Biochemist: The site on BolA, a DNA-binding transcriptional regulator from Gammaproteobacteria, mixes leucines with arginines and histidines across helices and strands. How does a nanobody cover the greasy parts without burying polar groups that have no partner?

The target sequence is: MSIQQAIETTVSEALSPVHLEVINESYMHRTPKDSETHFKLIVVSAEFEGQRLLTRHRTVNGLLQPQFDAGLHALALHTYTPDEWQQQQQAPRTPGCTGSLS

The starting nanobody is: EVQLVESGGGLVQPGGSLRLSCAASGFDSYYTYLIGWVRRAPGKGEELVAYIEPYPGLTDYADSVKGRFTISADISKNTAYLQMNSLRVEDTAVYYCAKYDTGYYGPEYHWGQGTLVTVSS

The two are predicted to dock like this:
Amino acid sequence: MSIQQAIETTVSEALSPVHLEVINESYMHRTPKDSETHFKLIVVSAEFEGQRLLTRHRTVNGLLQPQFDAGLHALALHTYTPDEWQQQQQAPRTPGCTGSLS
Amino acid sequence: EVQLVESGGGLVQPGGSLRLSCAASGFDSYYTYLIGWVRRAPGKGEELVAYIEPYPGLTDYADSVKGRFTISADISKNTAYLQMNSLRVEDTAVYYCAKYDTGYYGPEYHWGQGTLVTVSS
Repeated sequence: MSIQQAIETTVSEALSPVHLEVINESYMHRTPKDSETHFKLIVVSAEFEGQRLLTRHRTVNGLLQPQFDAGLHALALHTYTPDEWQQQQQAPRTPGCTGSLS
Repeated sequence: EVQLVESGGGLVQPGGSLRLSCAASGFDSYYTYLIGWVRRAPGKGEELVAYIEPYPGLTDYADSVKGRFTISADISKNTAYLQMNSLRVEDTAVYYCAKYDTGYYGPEYHWGQGTLVTVSS
């Protein structure tokens, strides 16, 4: 199972999102072809209703720990309720990675 | 390493205003992060006052501060601001800038040194 498929399955089973985007952005970094190290996630779930932003981010990061252990390096994560997503109308763009140490 | 440089705070009368700032550095801009303030008052636990996801600007607030406090961010400076209006004695606390990274090394919380806000006559 690829890291992308594992992310899709894990998030779908845990959060029942009405909209889920799992986008491999590894090519935007100097990585080997077919790398699965950098992903953008957009998770729209009613389960986030009433939850503070910190709770949502902790939940998703906790769910994906096995994928971080398996080689996922970076996650551009965006969490929305369905109402918040409707107001947004378009996913945020991922900033470019500059490669500095952090 | 992540560094949080805090400024603002001080003594103000009830009904007054203060603005806190928190400049963050030492992190990879690819990760989405949350930045905001937690406060600690005598006899009370920690309260998550306000957080912002700087892009696209999604925010939340504790019920106790809604309508009075506004959080904002300047992405180009990696700096968050907390505008505190209509201050009450109950807002007296040490305010800690807090940054939560949402990526690679798992959940990681970073804290500033804290800024004292005192609201009294």

Structural biologist: That depends on where each side chain lands. Nothing here is measured; structures and binding effects alike are computational predictions. Numbering is sequential along each chain, with no antibody scheme. Every edit is in the binder, and each mutant is compared with the parent sequence, the best design so far.

Biochemist: What happens with Y30L in CDR1, P56H in CDR2 and G103H in CDR3?

Structural biologist: The modelled interface deteriorates. Binder Tyr30 hydrogen-bonds to the target's Glu25 and Phe39 backbone, amid neighbours including His29, His38 and Ala76. Leucine has no hydroxyl and keeps no steady contact. The new His56 bonds to target His78 and His103 meets target Ala74, but binder Thr32 loses its hold on target Leu77. Losing the tyrosine is a plausible cause, though the edits are not separated.

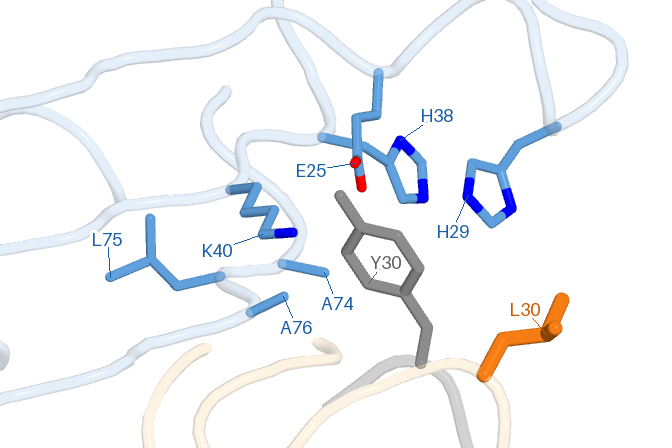
Y30L near target Glu25, His29 and His38, with the old side chain gray, the new one orange and target residues blue. Each close-up shows one of several predicted models, with close polar atoms joined by dashes; the description keeps to bonds found in a majority of the models.

Biochemist: And L34Q, Y51R and Y109W, one in each CDR?

Structural biologist: They bring a large deterioration, and the nanobody cannot be placed reliably. In the parent sequence, Leu34 rests against target Leu53, Leu54 and His57, Tyr51 grazes those leucines, and Tyr109 leans on Leu54. Glutamine and arginine may be too polar for that patch, but no single edit can be blamed.

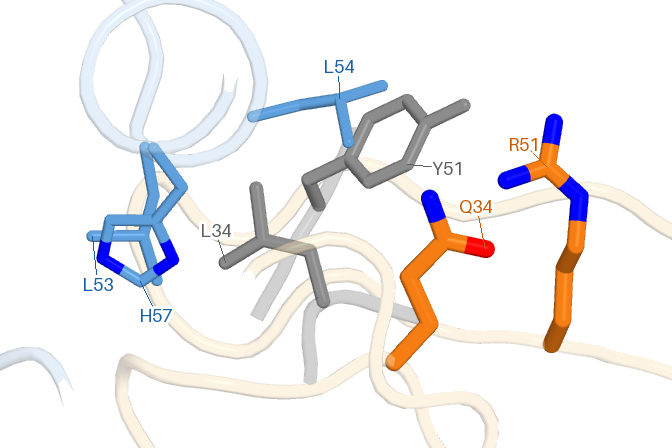
L34Q and Y51R beside target Leu53, Leu54 and His57.

Biochemist: What about G26L, A50W and G106N?

Structural biologist: This mutant's modelled interface deteriorates. Loop positions 26 and 106 have no steady target contact before or after, and framework position 50 only skims target Arg52, even as tryptophan. New CDR3 backbone hydrogen bonds appear, but binder Leu48 loses target Arg52 and Leu54. The added bulk or the loss of flexible glycines may shift how the binder sits.

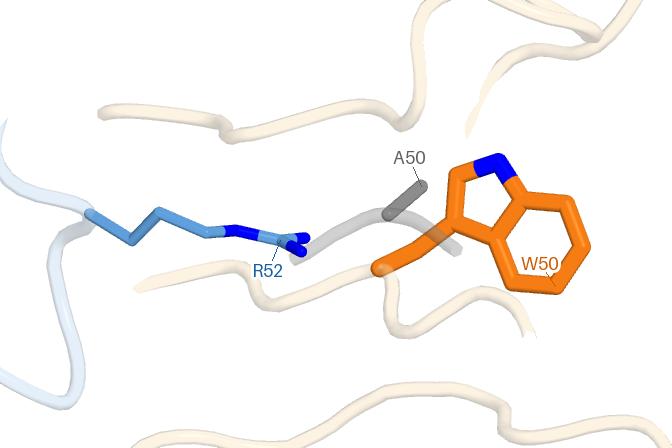
A50W next to target Arg52.

Biochemist: What does Y105G do alone?

Structural biologist: The modelled interface is essentially unchanged, so the parent sequence stays. This CDR3 tyrosine has no lasting target contact, and glycine merely brushes target Phe68 and His73. The ring appears dispensable.

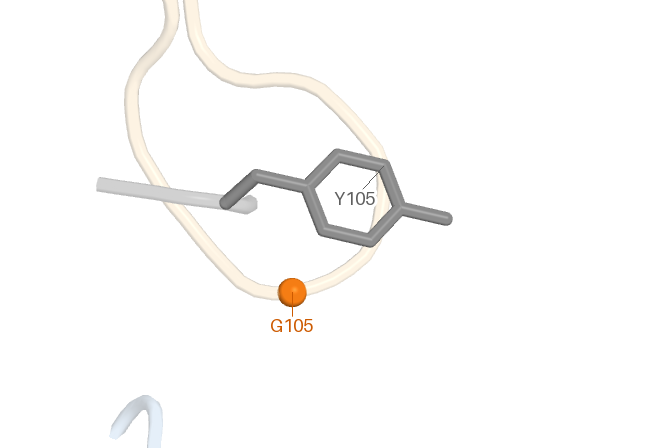
Y105G, with no target residue close enough to be drawn.

Biochemist: And L34F?

Structural biologist: The modelled interface deteriorates sharply. Leucine fits against target Leu53, Leu54 and His57, whereas phenylalanine leaves no dependable binding arrangement. Both are hydrophobic, so I infer that size and shape matter here as well.

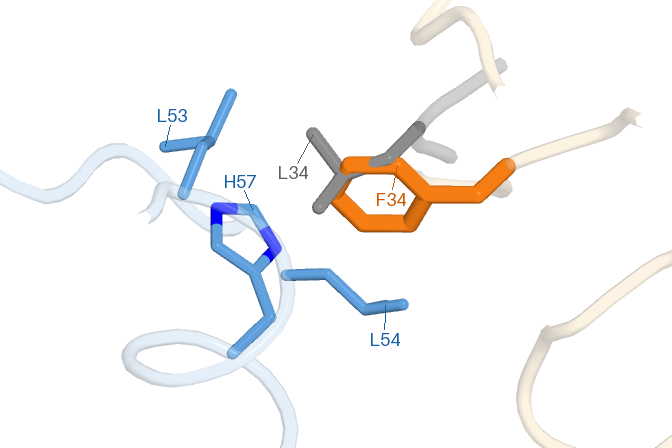
L34F beside target Leu53, Leu54 and His57.

Biochemist: How does Y109E fare?

Structural biologist: It improves the modelled interface and joins the parent sequence. This CDR3 position trades a tyrosine's contact with target Leu54 for a salt bridge to target Arg58. Other binder residues still cover Leu54, so pairing the neighbouring positive charge is probably a better use of the position.

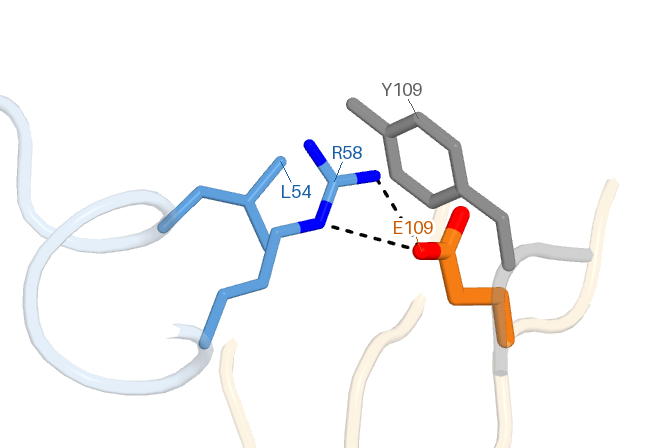
Y109E with target Leu54 and Arg58.

Biochemist: What follows from T32N, P56R and L58Y?

Structural biologist: A large deterioration, with no trustworthy placement of the binder. In the parent sequence, Thr32 of CDR1 hydrogen-bonds to the target's Leu77 backbone and His78. In CDR2, Pro56 lies against target Tyr80 and Gln88, and Leu58 against target Leu53, Tyr80 and Glu84. Every replacement is larger, so crowding is possible, but I cannot say where.

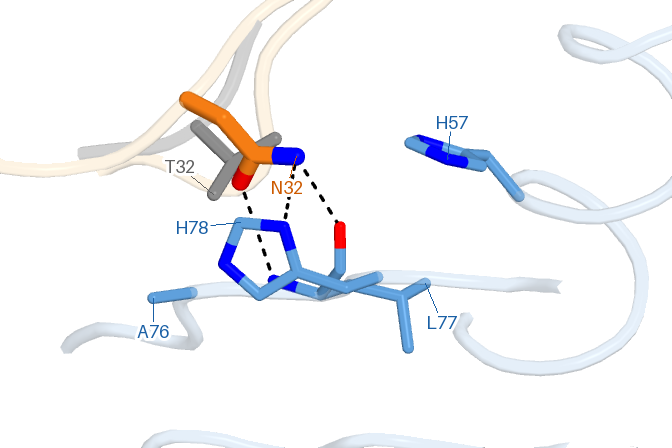
T32N near target His57, Ala76, Leu77 and His78.

Biochemist: And Y100N, G103L and Y104F, all in CDR3?

Structural biologist: The modelled interface deteriorates severely, and the binder's position is again uncertain. Binder Tyr100 normally spans target Leu54, His57 and Arg58 and hydrogen-bonds to Asn61, while Gly103 and Tyr104 lie by target His73. Asparagine could hardly cover the helix as a ring does, though the other edits may contribute.

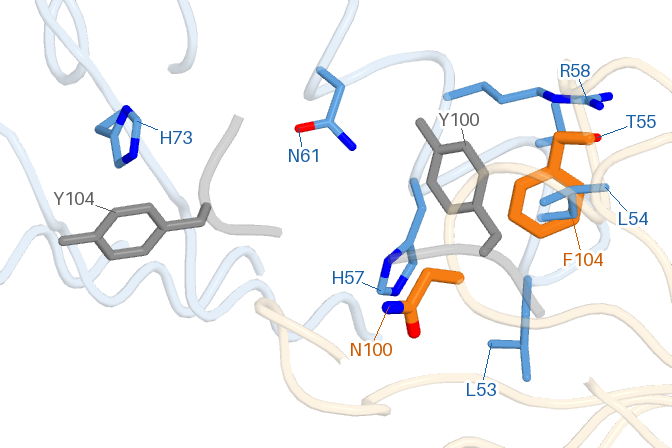
Y100N and Y104F, with the mutant laid onto the parent sequence's pose, near target Leu54, His57, Arg58, Asn61 and His73.

Biochemist: What about T32S, T102S and Y105G?

Structural biologist: The modelled interface improves, and all three edits are carried forward. Binder Ser32 keeps the hydrogen bond to the target's Leu77 backbone and the contact with Ala76, but gives up His78. In CDR3, Ser102 keeps target Asn61 and Leu75 while releasing Phe68 and Ala74. Gly105 just grazes target Phe68.

Serine retains threonine's hydroxyl without its methyl, which may let those hydrogen bonds form with less crowding. Y105G made little difference earlier, which hints at the serines, but neither is isolated and the contacts alone do not explain the gain.

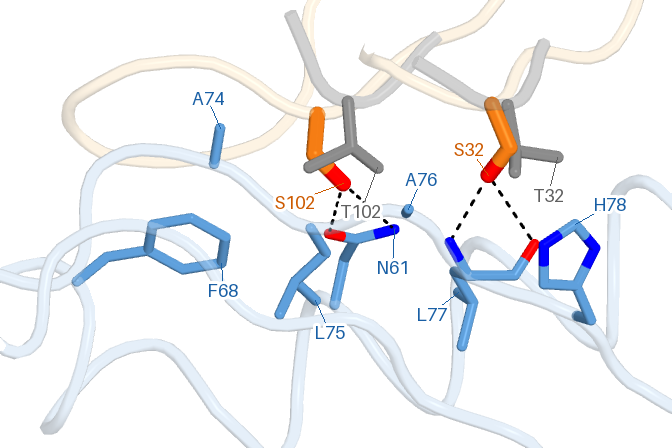
T102S and T32S with target Asn61, Leu75, Ala76 and Leu77.

Biochemist: What does G103L do by itself?

Structural biologist: It makes the modelled interface deteriorate. Glycine lies at the fringe of target His73, and leucine adds only glancing contact with target Phe68 and Ala74. The contacts show no clear cause; perhaps the loop needs glycine's backbone freedom.

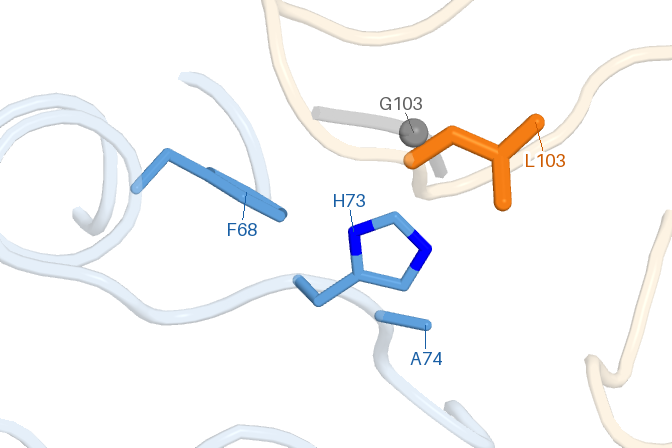
G103L near target Phe68, His73 and Ala74.

Biochemist: And G103L together with S29D and S102M?

Structural biologist: Again the modelled interface deteriorates. Binder Met102 lies against target Asn61, Leu75 and Leu77 and forms a backbone hydrogen bond with Leu75, but serine's bond to Asn61 is gone. Position 29 in CDR1 makes no steady contact either way. Since G103L is unfavorable alone, methionine's share is unclear.

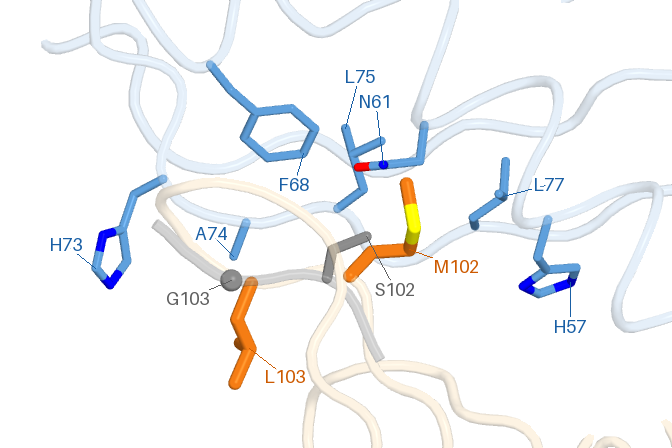
S102M and G103L with target Asn61, Phe68, His73, Leu75 and Leu77.

Biochemist: How about E53N in CDR2?

Structural biologist: The result is a deterioration. Glutamate hydrogen-bonds to target His78, whereas the shorter, neutral asparagine only brushes that residue and its surroundings. Binder Tyr55 gains contact with the histidine, apparently without compensating. Reach, charge or both probably matter.

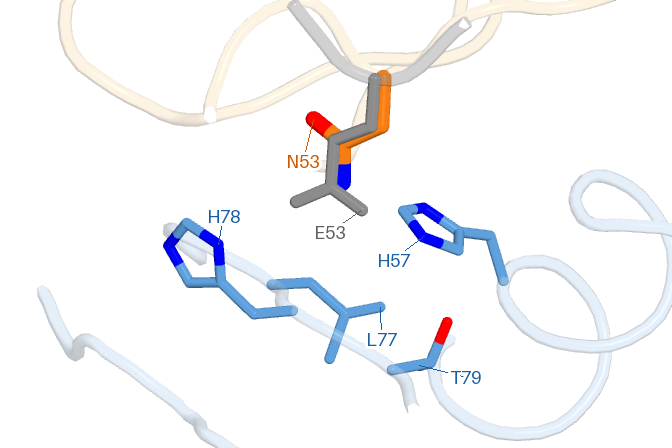
E53N near target His57, Leu77, His78 and Thr79.

Biochemist: What happens with A50E, S102L and G106S?

Structural biologist: The modelled interface deteriorates greatly. Binder Leu102 meets target His57 in place of Asn61 and Leu75, while binder Tyr100 loses that histidine, suggesting competition for space. Glu50 forms no salt bridge with nearby target Arg52, and position 106 loses its faint contact with target Phe68. The missing serine hydroxyl may matter, but the edits are confounded.

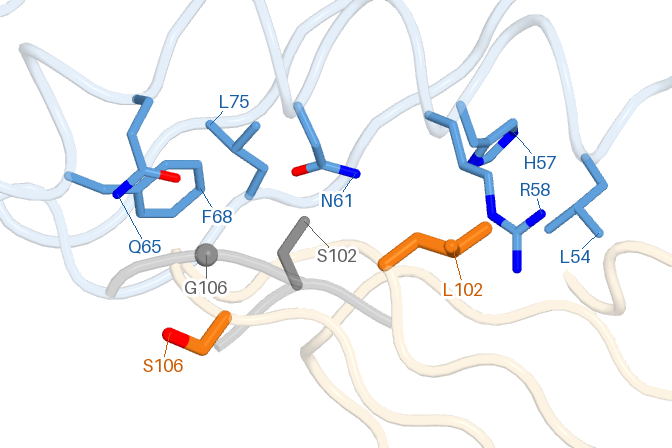
S102L and G106S with target His57, Asn61, Phe68 and Leu75.

Biochemist: And S29D alone?

Structural biologist: The modelled interface holds about level, and the edit is not kept. Neither serine nor aspartate engages the target steadily, so the added charge seems to have no partner.

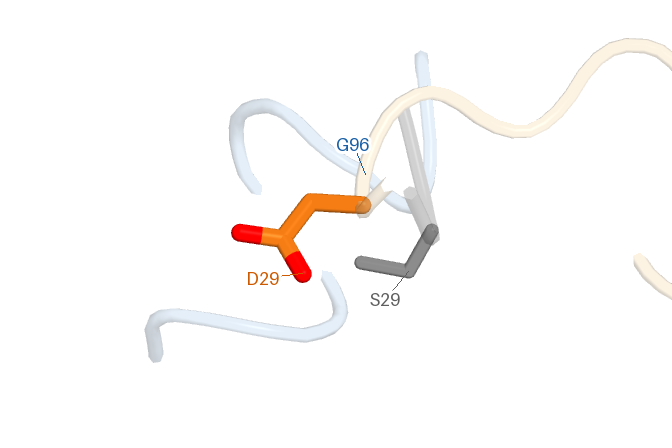
S29D with target Gly96.

Biochemist: What about Y51L, Y55R and L58V across CDR2?

Structural biologist: Together they make the modelled interface deteriorate sharply. Position 51 still contacts target Leu54, and position 55 still only skims target His78. The shorter Val58 keeps target Leu53 but loses Tyr80 and Glu84, and binder Tyr100 loses target His57 and Arg58. Poorer packing in both loops may explain the result, without singling out an edit.

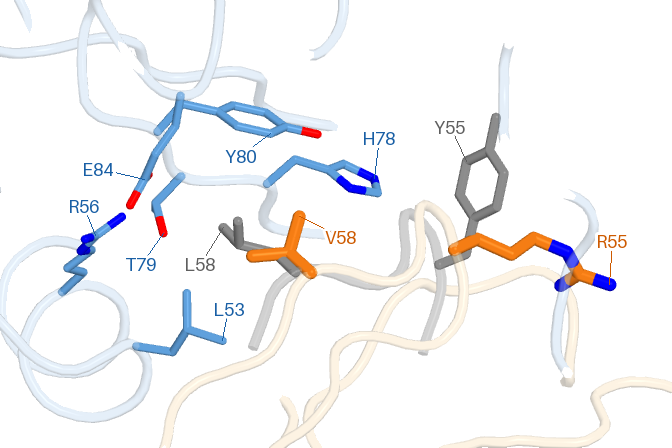
L58V and Y55R near target Leu53, His78, Tyr80 and Glu84.

Biochemist: And L58R?

Structural biologist: The modelled interface deteriorates. Arginine keeps leucine's contacts with target Leu53 and Tyr80, forms a salt bridge with Glu84 and hydrogen-bonds to the Thr79 backbone. However, it also approaches target Arg56. Repulsion between like charges, or the cost of stripping water from arginine, may outweigh the new bonds.

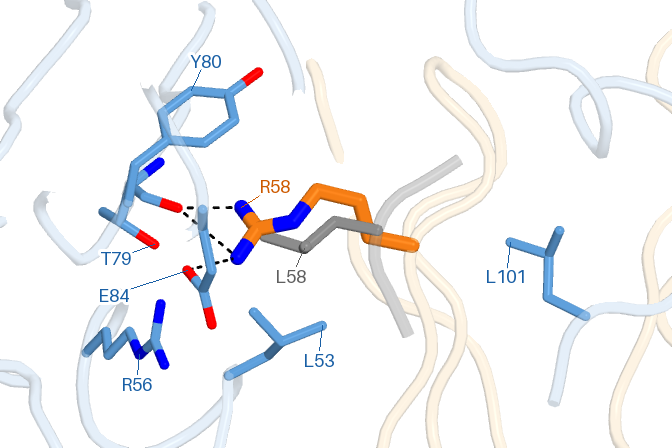
L58R among target Leu53, Arg56, Thr79, Tyr80 and Glu84.

Biochemist: Which design is best overall?

Structural biologist: The one carrying T32S, T102S, Y105G and Y109E. Its modelled interface improves on the start and is predicted with moderate confidence.

Its sequence is: EVQLVESGGGLVQPGGSLRLSCAASGFDSYYSYLIGWVRRAPGKGEELVAYIEPYPGLTDYADSVKGRFTISADISKNTAYLQMNSLRVEDTAVYYCAKYDSGYGGPEEHWGQGTLVTVSS

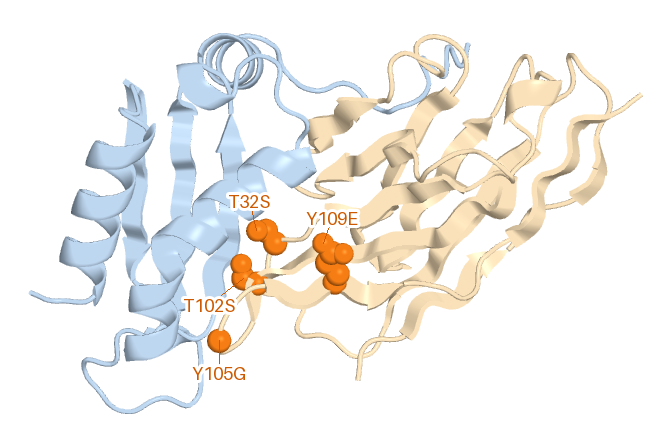
The whole final complex, with the target pale blue, the binder pale orange and side chains that differ from the start as orange spheres.

Biochemist: So what does this target want from a binder?

Structural biologist: The predictions favor binder leucines at 34 and 58 around target Leu53, with Tyr100 lying across the helix. Nearby, they favor acids facing the target's arginines: Asp60 at Arg52, which is never varied, and Glu109 at Arg58. Along the strands, binder Tyr30 supplies a ring and a hydroxyl, and Glu53 reaches target His78. Small hydroxyl side chains at 32 and 102 suit the target's Leu77 backbone and Asn61, and glycine suits 103. Positions 29 and 105 appear more tolerant.

They disfavor an aromatic ring at 34, a short neutral amide at 53, leucine at 103 and a positive charge at 58, where a salt bridge comes with a like-charged neighbour.